# Designing a minibinder for a Litoribrevibacter DUF2059 protein

The target is a DUF2059 domain-containing protein from Litoribrevibacter.

Target sequence: MNSMLRFGGVVLALCLGWSSTLLADNLTGNLVAQWIKSQKAVEVFGDKYESKLEPFDANIEKQESLEEAFRQGVVALKKTGLYNEFDGVVDGFGFDSPEQWSQVGAQIMTAYMSLEMNQQAPQMKQMMAQMQAMMDNDQIPAEQKEMMKNAMRQSKNMYESTKNVPQADIDAIKPYLSQLRTMGEDEAEPEMP

Starting binder: SSFKMLLKFKAMSEFMDIIQDVIDKGHISDENIDHIMEIIEKYVKDPKVKEKLLSLLKKIKDIKEKGESNSDDVLVYLFMMMDELLS

Predicted complex (target, then binder):
Amino acid sequence: MNSMLRFGGVVLALCLGWSSTLLADNLTGNLVAQWIKSQKAVEVFGDKYESKLEPFDANIEKQESLEEAFRQGVVALKKTGLYNEFDGVVDGFGFDSPEQWSQVGAQIMTAYMSLEMNQQAPQMKQMMAQMQAMMDNDQIPAEQKEMMKNAMRQSKNMYESTKNVPQADIDAIKPYLSQLRTMGEDEAEPEMP
Amino acid sequence: SSFKMLLKFKAMSEFMDIIQDVIDKGHISDENIDHIMEIIEKYVKDPKVKEKLLSLLKKIKDIKEKGESNSDDVLVYLFMMMDELLS
């Protein structure tokens, strides 16, 4: 029987209690701005320690929620001995801990996806209705029907995960939409100094 | 690494616009095909996934060229492409 009181668990509980006081459930414009500004430094850190962190990528990418994906990132930092150095990186942008930085990141991304999915709710509904009608078509092979069902299940899960995001979080990220829309894409195309 | 989930979301979001347009029109246009190519080029990094997607897109192009298909034939392959994008 595994103990739920591991050292890592204790550290996270302390950070969350401390961060909960600072975050108060909602994003602020300053938190969003600082998190975005940190992205280049975090990218440089990730590149520097890629060989140490890469073994954890598969587990992080499997997570069904952004909150858990970011949390597993912090677990990876602790297991590789990189937590304190990463803490120093995010401290330079006003974050009290890797956990706070991660929580803010999860909130930003969830709010961004919620804003985009709210505009696509009618399309999701139409796609589901179309797919259901196509399940009655005996000319479609069962393997293809299974792939269609998998696509709709994954789409619906992503849509549902974004439905209950506070409007305050959505409002906080709106001034930064252009930056958020290109985030991740810039990692694939290096910048010119 | 958490950006891979964001890229999947962006790909899904843009792909839903294409599926919606095809459903509304009852056929696939050249503009839809060009947009699919853009999604593949922008968001798909794995060469094996890219090859599967291009194979499915070729089937859609063949259906379009014949000009007599209903939208269900195209939509089957579009939903299959969506499954690949999200896997």

Every structure and binding outcome here is a prediction drawn from a computed interface, not a measurement.

## Helices 1 and 4

Problem: Are the binder swaps S2P and S13M neutral as far as binding goes?

Solution: No, they are predicted to be beneficial, and this variant becomes the parent. At the start of helix 1, proline keeps serine's contact with target F70 and adds I60 and A69. M13 gives up hydrogen bonding to target Q120 and lies against E116, M117 and Q120. Both swaps replace a small polar side chain with more nonpolar surface, which plausibly explains their joint gain.

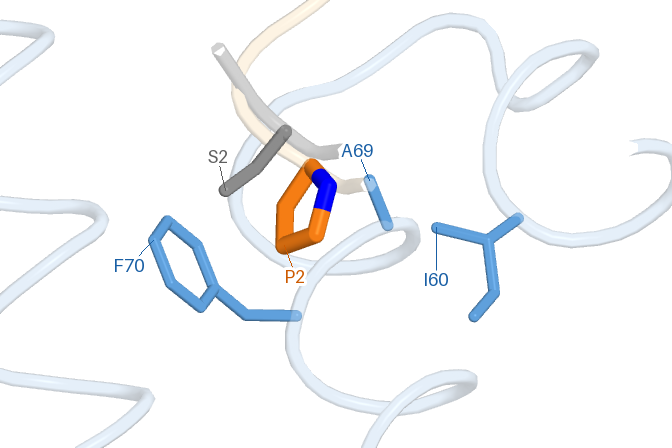
S2P beside target I60, A69 and F70, with the old side chain gray, the new one orange and target residues blue. Dashes in these pictures mark polar contacts in a single prediction; the description keeps to bonds found in a majority of the models.

Problem: Can I order M5R with F79K without worrying about losing binding?

Solution: No, predicted binding drops sharply. In helix 4, F79 rests among target M127, M131, M134 and M148. Lysine keeps only M131 of these, while reaching A151 and hydrogen-bonding to S155. In helix 1, R5 bonds to the backbone of target Q63 and E64, and the binder shifts position. Placing a charge among methionines is a likely cost, though M5R may contribute.

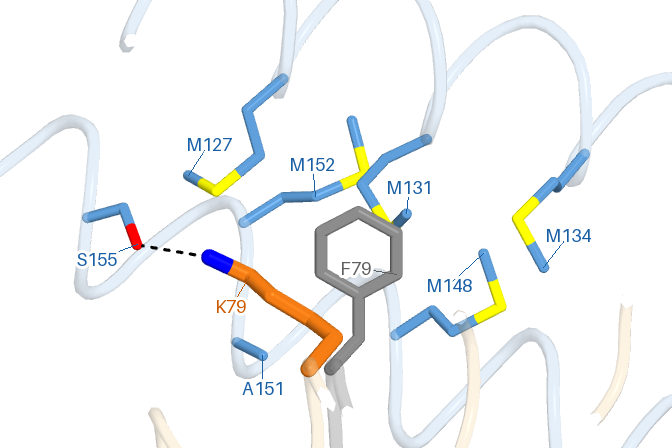
F79K with target M127, M131, M134, M148 and S155.

Problem: Suppose V76T and L86Q are introduced into helix 4. What happens to binding?

Solution: Little change is predicted, so the parent stays. Threonine, shaped much like valine, still meets target Q144 and M148 but loses I140. Glutamine preserves leucine's contact with target Q154 and hydrogen-bonds to the backbone of A151. Polar groups seem tolerable here when most of the packing survives.

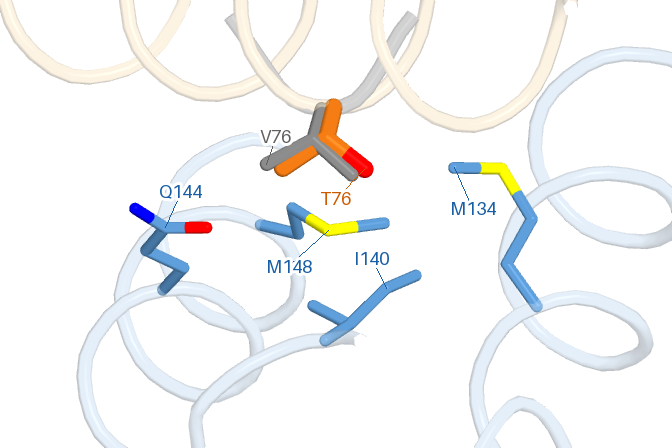
V76T with target M134, I140, Q144 and M148.

Problem: Would L6K with I23L help or hurt the interaction?

Solution: Hurt, and badly, by prediction. In helix 1, L6 nestles against target M109, Y112 and M183. Lysine keeps Y112 but leaves M109 and bonds to the backbone of R181 and M183, while binder P2 loses target I60 and A69. Binder position 23 touches target Q130 either way, so the charge at a hydrophobic site is the likelier cause.

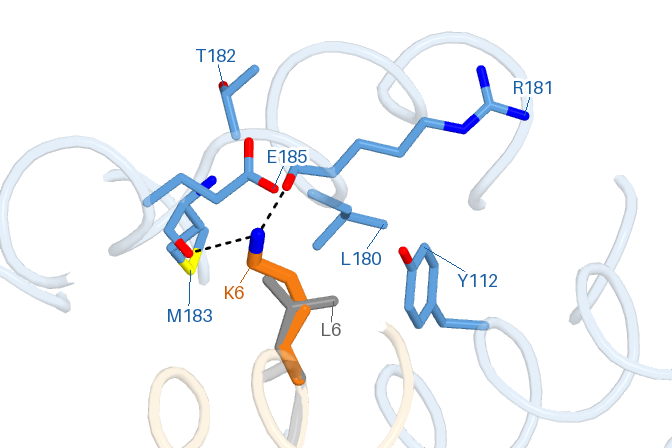
L6K near target Y112, R181 and M183, with the parent overlaid on the variant's pose.

Problem: Is D72Y with L86N a neutral change?

Solution: No, it is predicted to be detrimental. Early in helix 4, tyrosine adds target I140 to aspartate's contact with M134. At the far end, asparagine loses leucine's packing against target Q154 and only grazes M158. Since glutamine is tolerated there, asparagine may be too short a polar substitute, but either swap could be responsible.

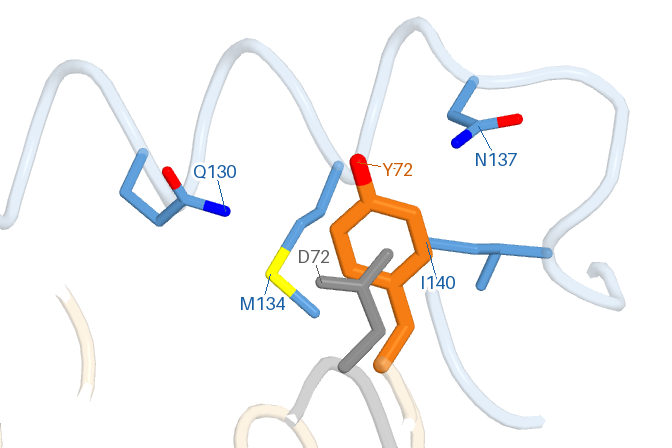
D72Y with target Q130, M134, N137 and I140.

Problem: Do L6V and L86A disrupt association with the target?

Solution: Yes, modelled association weakens. Valine retains target M109 and Y112 but exchanges M183 for L66, and alanine scarcely reaches target Q154. Both swaps shorten a leucine, so looser packing is a reasonable inference, despite a new hydrogen bond from binder D73 to target Q144.

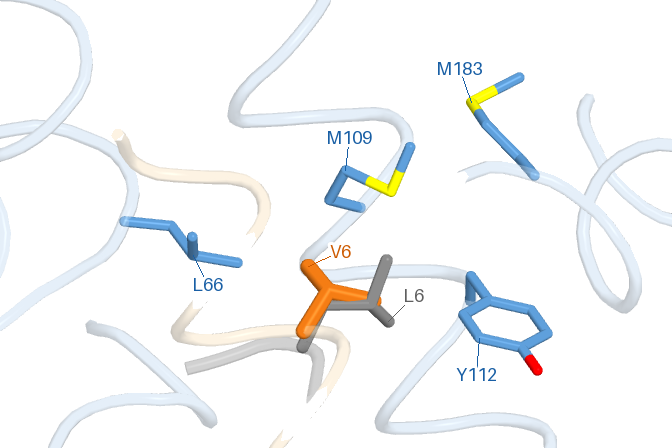
L6V with target L66, M109, Y112 and M183.

## Helix 2 alongside helices 1 and 4

Problem: Are K4L and Y43L neutral as far as binding goes?

Solution: No, they are predicted to be beneficial, and both join S2P and S13M in the new parent. L4 in helix 1 touches target E61, as lysine does, and L43 in helix 2 touches target E185, as tyrosine does. Leucine can lie along a glutamate's carbon stem, but the unchanged contacts neither explain the gain nor show which swap supplies it.

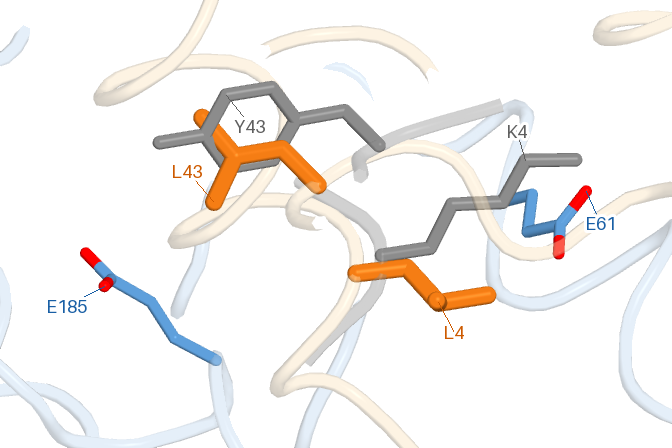
K4L and Y43L with target E61 and E185.

Problem: Can I order L6F with M80V and expect to keep binding?

Solution: No, binding is expected to drop. Phenylalanine keeps target M109 and Y112 and adds M183. In helix 4, valine holds target M147 but loses methionine's contact with Q144. The ring may fit less well than leucine, or valine may be too short; the pair leaves this open.

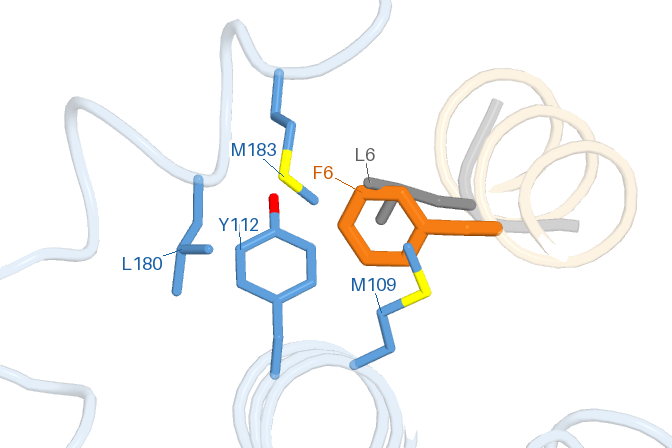
L6F with target M109, Y112, L180 and M183.

Problem: Suppose the binder receives M37R and M81Q. What happens to binding?

Solution: It is predicted to weaken greatly, with the binder docking differently. Neither position 37 in helix 2 nor 81 in helix 4 consistently touches the target, before or after, so direct contacts offer no explanation. These methionines may support the binder's own fold, which polar replacements could unsettle.

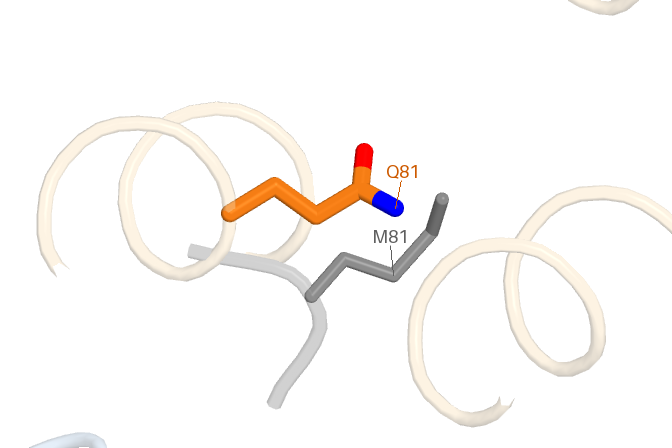
M81Q, with no target residue near enough to draw.

Problem: Would Q20T with D73E help or hurt?

Solution: Neither, really, in the prediction, and the parent is kept. In helix 1, threonine loses glutamine's hydrogen bond to target Q126 but sits against Q123 and Q126. Binder D24 now bonds to target Q126, perhaps compensating. Position 73 in helix 4 makes no lasting target contact with either acidic side chain.

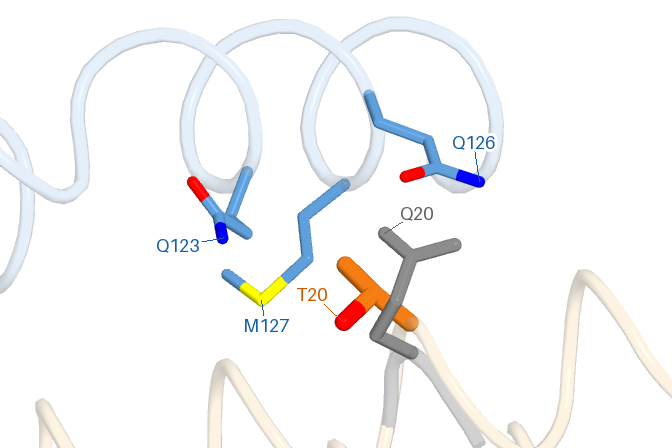
Q20T with target Q123, Q126 and M127.

Problem: Before I put M16L with M81Q on the order sheet, does the pair hurt binding?

Solution: Yes, predicted binding suffers severely. In the parent's helix 1, M16 lies against target Q123, M124 and M127. The variant cannot be placed reliably, so its contacts are unknown. M81Q is common to this variant and the one with M37R, which makes it a suspect, although losing the flexible methionine at 16 could also matter.

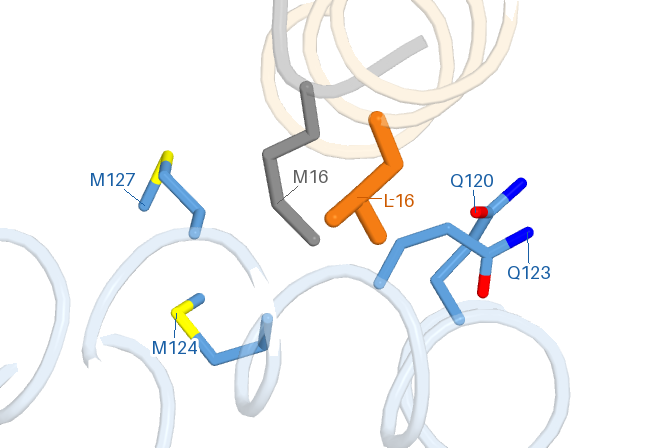
M16L near target Q120, Q123, M124 and M127, with the variant overlaid on the parent's pose.

Problem: Do L43N and D83Y disrupt the binder's association with the target?

Solution: Yes, computed association is weaker. Asparagine loses leucine's contact with target E185. In helix 4, D83 touches target M147 and A151 and hydrogen-bonds to Q154; tyrosine covers these residues and N150 but lacks the bond. Broader contact apparently does not repay what the pair gives up.

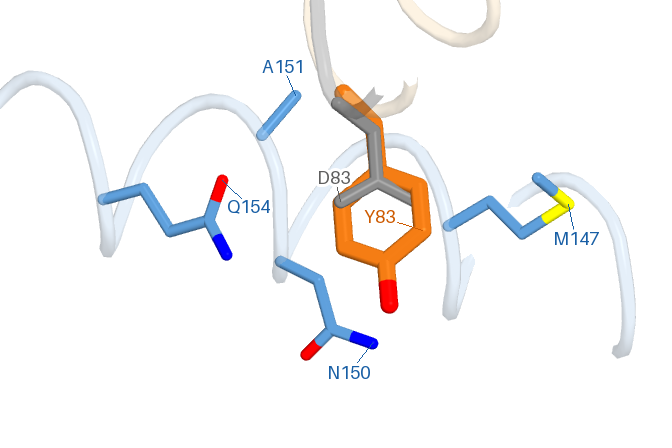
D83Y with target M147, N150, A151 and Q154.

## Along helix 4

Problem: Is D72L with L75V neutral for binding?

Solution: No, it is predicted to be detrimental. Both positions still touch target M134, but leucine loses aspartate's hydrogen bond to target N137, and valine no longer reaches target Q130. Binder F79 and M82 also lose target M134 and M127, respectively, suggesting a less snugly seated helix.

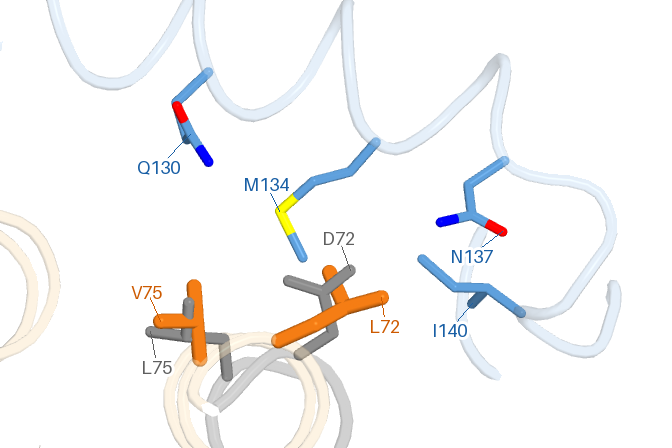
D72L and L75V with target Q130, M134, N137 and I140.

Problem: Can I order D46N with D83G without losing binding?

Solution: No, predicted binding falls. Binder position 46 lies in a loop, without consistent target contact in either form. Glycine only brushes target N150, A151 and Q154, giving up aspartate's packing and its bond to Q154, and binder Q20 loses its bond to target Q126. Glycine also tends to destabilize helices, making D83G the more plausible cause.

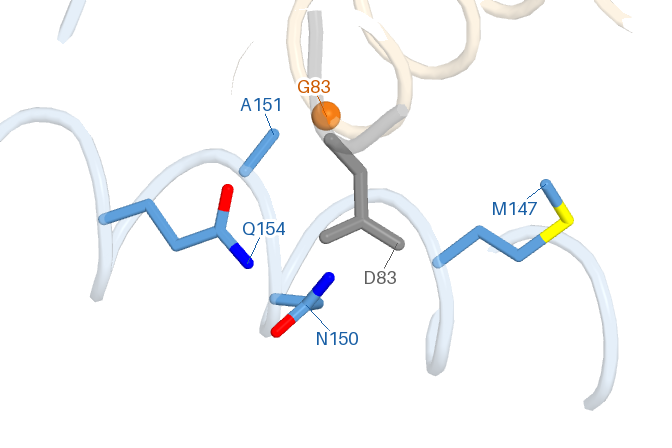
D83G with target M147, N150, A151 and Q154.

Problem: Suppose D72Y and D83E are introduced. What happens to binding?

Solution: It is expected to weaken. Tyrosine keeps the contact with target M134 and a hydrogen bond to N137, and adds I140. Glutamate preserves the charge and touches target M147, N150 and A151, but misses the bond to Q154. Every replacement of binder D83 loses that bond, suggesting that aspartate's reach matters. However, both variants with D72Y also fare worse, so the blame remains uncertain.

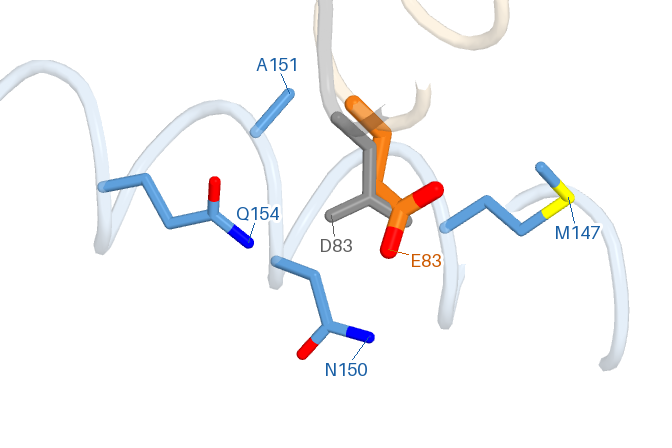
D83E with target M147, N150, A151 and Q154.

## The whole interface

The best design by prediction carries S2P, K4L, S13M and Y43L: SPFLMLLKFKAMMEFMDIIQDVIDKGHISDENIDHIMEIIEKLVKDPKVKEKLLSLLKKIKDIKEKGESNSDDVLVYLFMMMDELLS

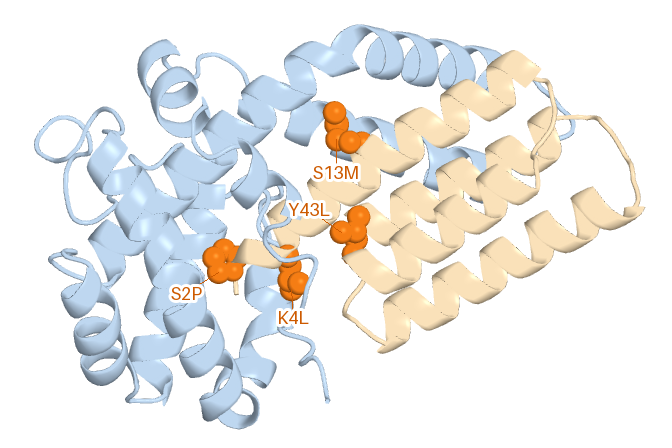
The final complex, with the target pale blue, the binder pale orange and side chains that differ from the start as orange spheres.

The predictions favor nonpolar side chains against this target's methionine-rich surface. In binder helix 1, P2 meets target A69 and F70, while binder F3 and L6 share target M109. Binder F9, M12, M13 and M16 continue the stripe across target M113, M117, M124 and M127. In helix 4, binder L75, V76, F79 and M80 cover the region around target M131, M134, M147 and M148. Leucines at binder positions 4 and 43 are favored as a pair, and position 86 appears to need the reach of leucine or glutamine.

Polar contacts worth keeping include binder D72 with target N137 and binder D83 with target Q154. Binder K10, never swapped, bonds to the target backbone and forms a salt bridge with target E185.

Because the swaps come in pairs, advice on single positions is inferred. With that limit, the predictions favor keeping leucine at binder position 6 and methionine at 81, and avoiding charge at 6 or 79, shorter side chains at 75, 80 or 86, and replacement of the aspartates at 72 and 83.